The target is exodeoxyribonuclease 7 small subunit from the Terrabacteria group.

Target sequence: MTDSEAALTEGAPRPVDDLTFREALAELESIVAVLESNTLELEESLASYERGVVLLGSLQKRLASAEQQVEVLMGELAAAPDDAARDTTLS

Starting nanobody sequence: EVQLVESGGGLVQPGRSLTLSCAASGFTSRKGFMGWYRQAPGKQRELVAAIILKKPNYADSVKGRFTISRDNAKNSIYLQMNSLRPEDTALYYCAALSARTGERYWGQGTQVTVSS

The two are predicted to dock like this:
């Protein structure tokens, strides 16, 4: 994986680490759809597949970290008195 | 251990056909990438045909002449090469790319020589 600024300015895809979870998931979904439609030339299909693998790996790591953070927060909430309303738009 | 073993190469005359086989072990080909590369003398290795997420894909130079197929029961892919030309002469490699890890695997290659 490359995180070079020069790669971004030359039309290269953004480094996966610079994407939010939602951006990475949307790109992965788009890659899968495009590959299943079989509309790309061979070399583009391979490149898209390779990026999809990197996105999937990053998303899996982020999900594992998020699950751990929720468990920590739920433990903190269970220890704190009565504040049932928390604002979360995740999950 | 992932192993890819190619076979089916040989010397053939222009216009004839040849079928290459690649048997995989230690790796399932059902959902990932498996494909054929070739390298002619003095040239860079190029991707020729692949099955990517169950869909066959071809380089323009072989489209209409080559057909890639898969036999999941034998964990193998095949390359049917028809209407062979001298410029198809190359060492043909089977390759796989794991969807889980991104690891790339190569066979040792099988030589195809097309000459009159």

Every structure and binding outcome described here comes from computation rather than experiment.

The first design makes the mutation K54->G in the binder's CDR2 (numbering is sequential along each chain). K54 has no assignable contacts, because the starting nanobody cannot be placed reliably on the target. The predicted outcome for target engagement is a large improvement, and this design becomes the baseline. G54 makes no consistent contact, so the benefit probably comes from removing an awkward side chain or letting the loop turn more easily.

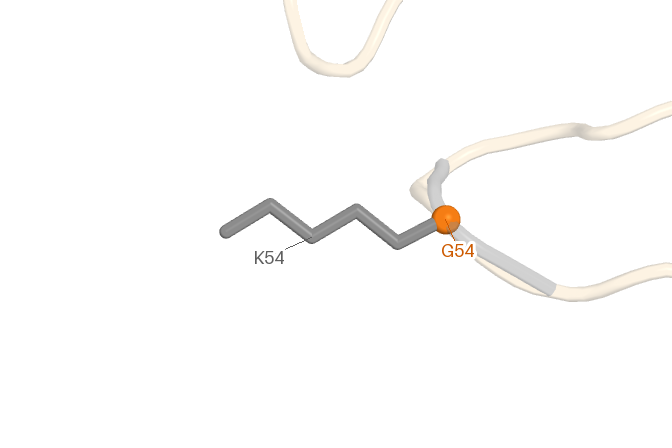
K54->G, with the old side chain gray and the new one orange; target residues, blue in the close-ups, are too distant to appear here. Each close-up shows one of several predicted models, with close polar atoms joined by dashes; some don't hold up in repeat predictions, and the text doesn't count them.

L97->R changes a CDR3 leucine that rests against target Y49 and E50. With this mutation, the binder is expected to bind far less avidly than the baseline. No dependable binding mode remains. Although arginine could in principle pair with E50, its long, charged side chain seems to fit poorly beside the tyrosine ring.

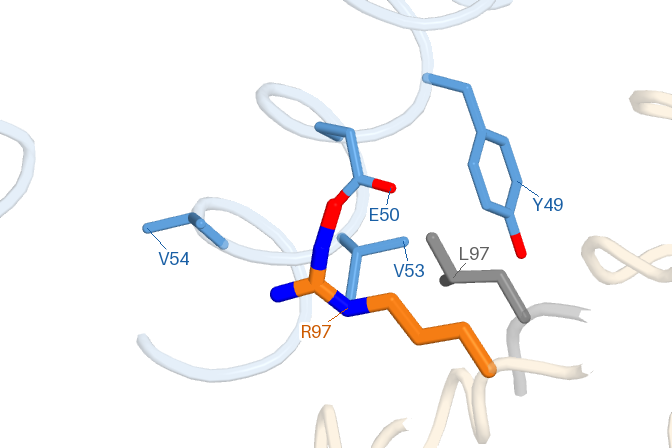
L97->R with target Y49, E50, V53 and V54.

G32->N adds a side chain in CDR1, where the glycine only grazes target Y49. Predicted affinity declines from the baseline. N32 also just grazes Y49, while in CDR2 the P56 backbone loses its hydrogen bond to target N38 and K55 gains one to the backbone of target E36. The added bulk may shift the binder's seating.

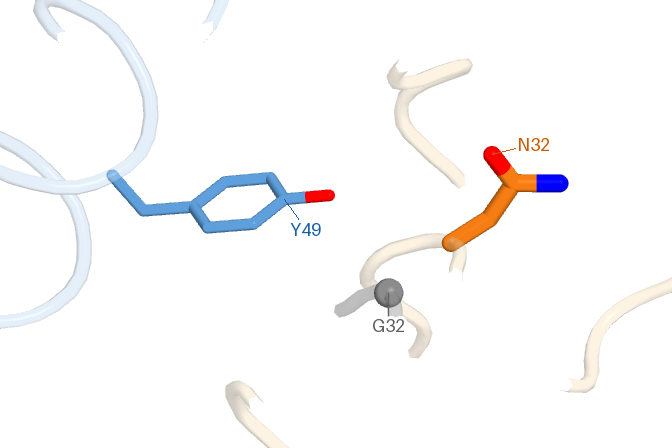
G32->N with target Y49.

K55->S shortens a CDR2 lysine that lies along target E36 and N38. The modelled result is a loss of engagement relative to the baseline. S55 keeps the N38 contact but no longer reaches E36, suggesting that lysine's length, and perhaps its positive charge, suits this acidic spot.

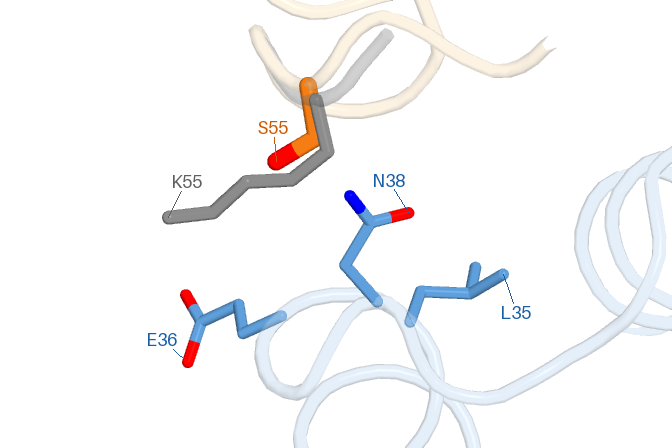
K55->S with target L35, E36 and N38.

N57->D alters a CDR2 asparagine that touches target L42 and hydrogen-bonds to S45 and the backbone of L40. The binder is predicted to hold the target less tightly than the baseline does. D57 keeps only the L42 contact. Binder L53 and P56 also lose their links to target V32 and N38, though K55 gains a hydrogen bond to the target's E36 backbone. Aspartate lacks the amide's hydrogen-bond donor, which this site probably needs.

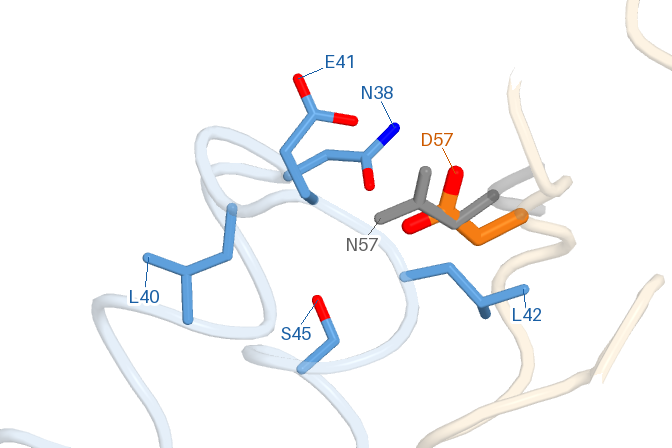
N57->D with target N38, L40, E41, L42 and S45.

L53->S replaces a CDR2 leucine nestled against target V32 and L35. Computed affinity falls below the baseline. S53 only brushes target L35 and Y49, while binder I52 picks up a contact with target L46. A small hydroxyl side chain is presumably a poor cover for the hydrophobic patch that leucine occupies.

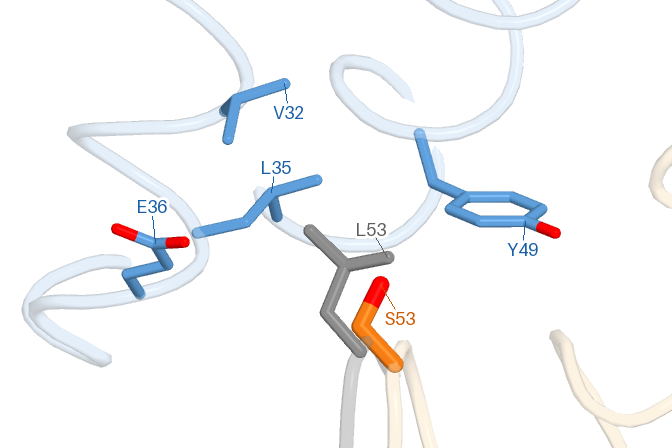
L53->S with target V32, L35, E36 and Y49.

The next design combines P56->H in CDR2 with A99->I in CDR3. The P56 backbone hydrogen-bonds to target N38, and A99 lightly touches target Y49, V53 and L56. The predicted outcome is a large loss of engagement against the baseline. I99 settles against L56, but H56 has no stable partner, binder N57 loses its hydrogen bonds, and binder L53 leaves target V32. This suggests that proline helps shape CDR2, although the effects of the two mutations cannot be separated.

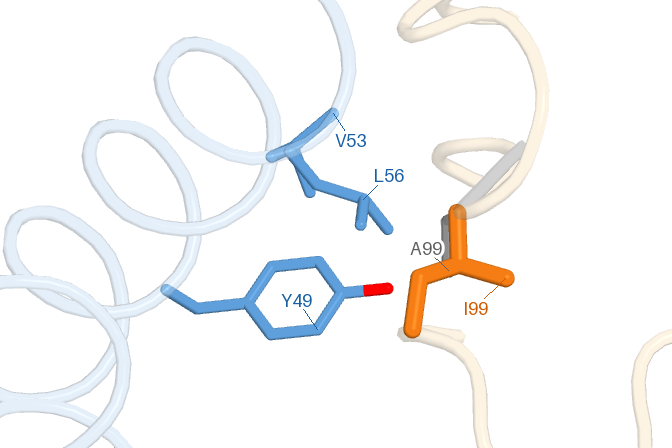
A99->I with target Y49, V53 and L56.

G32->P returns to the CDR1 glycine at the edge of target Y49. With proline here, the binder is expected to bind much more weakly than the baseline. The model finds no reliable placement for it. Taken with G32->N, this suggests that the position needs glycine's small size or backbone freedom.

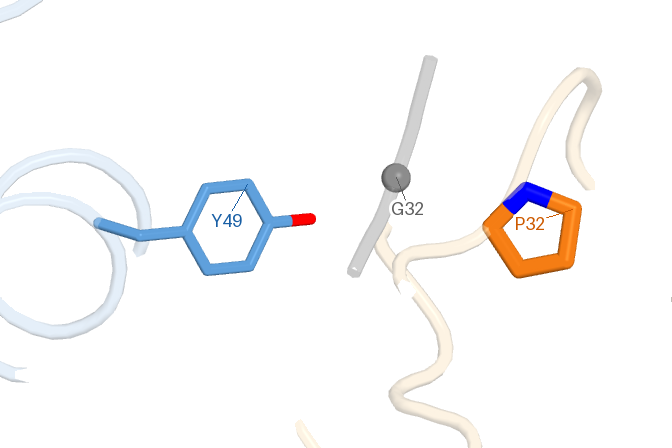
G32->P laid onto the baseline's pose, with target Y49.

I52->E and R104->T come together. In CDR2, I52 sits against target L35, S45 and Y49, and in CDR3, R104 forms a salt bridge with target E50. Predicted affinity drops far below the baseline, and no well-defined complex forms. Burying a carboxylate and giving up a salt bridge could each be costly, but this design alone cannot tell them apart.

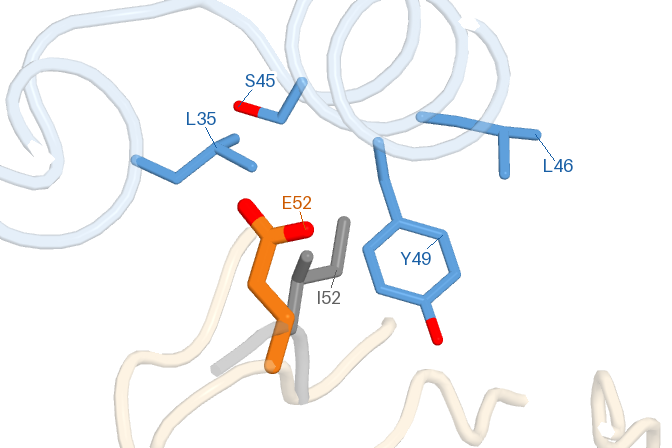
I52->E from the double mutant, laid onto the baseline's pose, with target L35, S45, L46 and Y49.

L97->D puts an acid in place of the CDR3 leucine that contacts target Y49 and E50. The computed effect on engagement is a loss relative to the baseline. D97 hydrogen-bonds to Y49, and binder I52 and K55 gain interactions with target L46 and E36. However, binder L53 parts from target V32, and P56 and N57 lose their hydrogen bonds to target N38 and L40. Since both charges fare poorly, position 97 appears to prefer a nonpolar side chain.

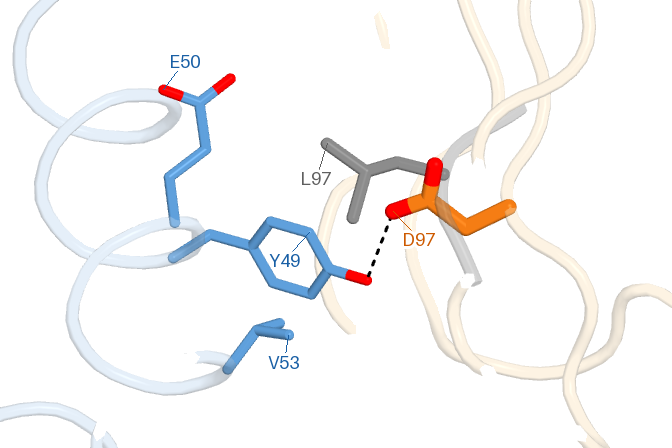
L97->D with target Y49, E50 and V53.

I52->E now appears alone, replacing the binder isoleucine that meets target L35, S45 and Y49. The binder is predicted to bind far less avidly than the baseline, again with no settled orientation. This mutation is therefore damaging even with R104 intact, probably because it forces a charge into a largely nonpolar site. The cost of R104->T remains unknown.

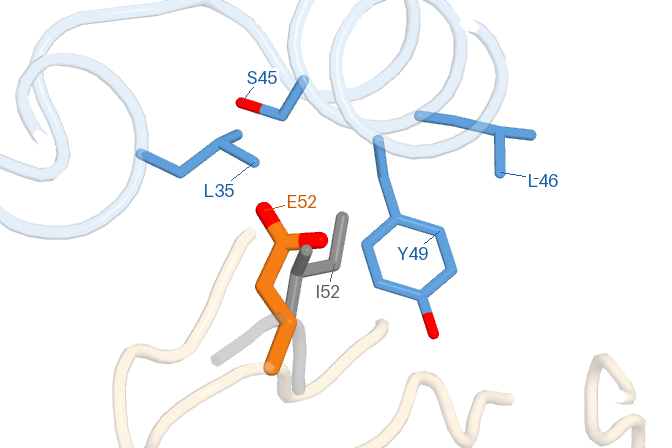
I52->E laid onto the baseline's pose, with target L35, S45, L46 and Y49.

L97->I is paired with R100->S, both in CDR3. L97 leans on target Y49 and E50, whereas R100 has no consistent partner. Modelled affinity improves, and both mutations enter the baseline. I97 keeps the leucine's contacts, and the backbones of I97 and A99 now hydrogen-bond to Y49, while S100 makes no lasting contact. The branched isoleucine may position the main chain toward the tyrosine, but R100->S could also influence the loop, so neither takes sole credit.

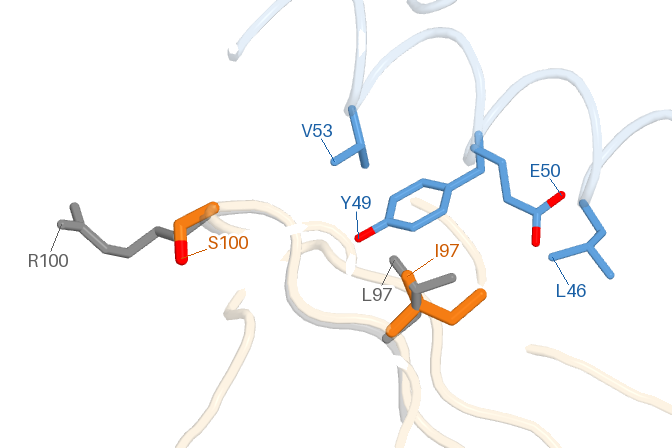
L97->I and R100->S with target L46, Y49, E50 and V53.

F33->W in CDR1 accompanies T101->M in CDR3. F33 presses against target L46 and Y49 and hydrogen-bonds to Y49 through its backbone, while T101 skims target V53. The predicted outcome is a large loss of engagement against the baseline. No credible docked arrangement remains. Tryptophan may be too large for the phenylalanine's space, though the methionine could also contribute.

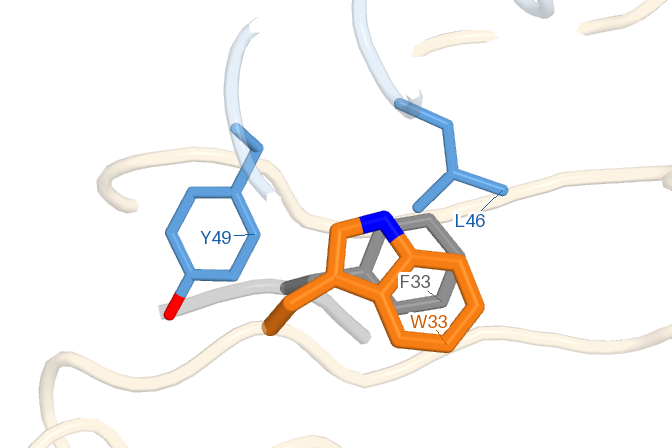
F33->W with target L46 and Y49.

K31->P changes a CDR1 lysine in marginal contact with target Y49. With this mutation, the binder is expected to bind more avidly, and the design becomes the baseline. P31 is just as marginal a contact, but the backbone hydrogen bond to Y49 moves from binder F33 to G32. Proline likely acts by adjusting and stiffening the loop.

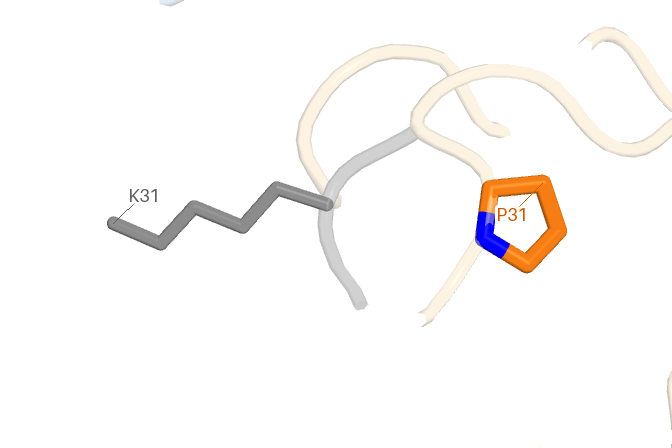
K31->P, with the old binder laid onto the new pose and no target residue near enough to draw.

N57->Y places an aromatic ring at the CDR2 position that touches target L42 and hydrogen-bonds to S45 and the L40 backbone. Computed affinity declines from the baseline. Y57 lies against target N38, L42 and S45 and hydrogen-bonds to the L35 backbone, but the original hydrogen bonds are gone. As with aspartate, the likely cost is the loss of asparagine's precise polar fit.

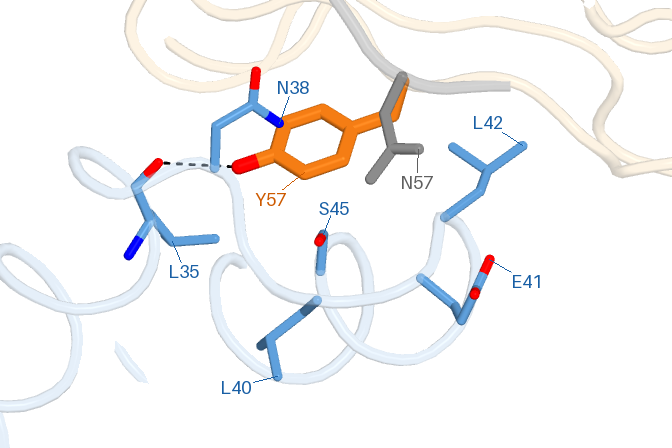
N57->Y with target L35, N38, L40, E41, L42 and S45.

I52->L substitutes an isomer for the CDR2 isoleucine lodged against target L35, S45 and Y49. The modelled result is a large loss of engagement relative to the baseline, and the binder can no longer be placed with confidence. Leucine is similarly hydrophobic, so this result and I52->E together suggest that the site selects for shape as well as nonpolar character.

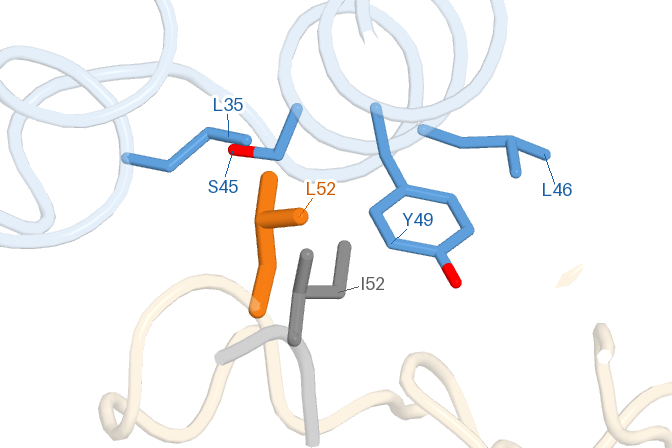
I52->L laid onto the baseline's pose, with target L35, S45, L46 and Y49.

The best design overall carries K31->P, K54->G, L97->I and R100->S. It is predicted to bind far better than the starting nanobody, with moderate confidence in the modelled interface.

Final sequence: EVQLVESGGGLVQPGRSLTLSCAASGFTSRPGFMGWYRQAPGKQRELVAAIILGKPNYADSVKGRFTISRDNAKNSIYLQMNSLRPEDTALYYCAAISASTGERYWGQGTQVTVSS

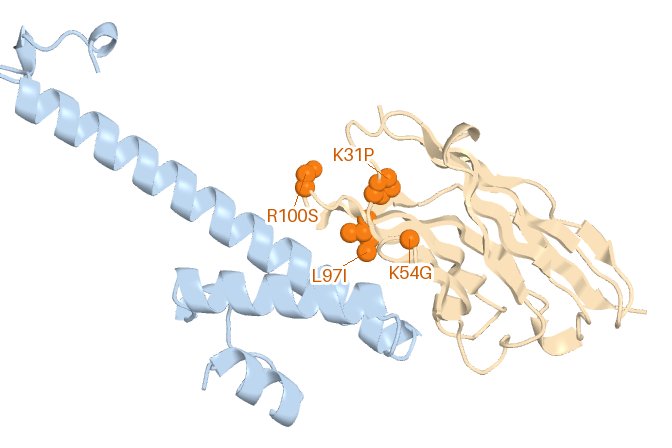
The final complex, with the target pale blue, the binder pale orange and side chains that differ from the start as orange spheres.

The predictions favor a binder that surrounds target Y49 with nonpolar side chains, here F33, I52, L53 and I97, and offers it backbone hydrogen bonds, here from G32, I97 and A99. In CDR2, they favor isoleucine at 52, leucine at 53 for target V32 and L35, a long lysine at 55 for target E36 and N38, and asparagine at 57 for target L40 and S45. Proline at 31, glycine at 32 and 54, and possibly proline at 56 appear to support the loop shapes behind these contacts.

Binder L47 covers target L42 and L46, and binder R104 and K63 form salt bridges with target E50 and E41, though binder D60 brings a like charge close to E41. None of these binder positions is tested alone. The predictions argue against a charge at 52, 57 or 97, a side chain at 32, serine at 53 or 55 and tyrosine at 57. They also counsel caution with extra bulk at 33, and disfavor even the seemingly conservative leucine at 52.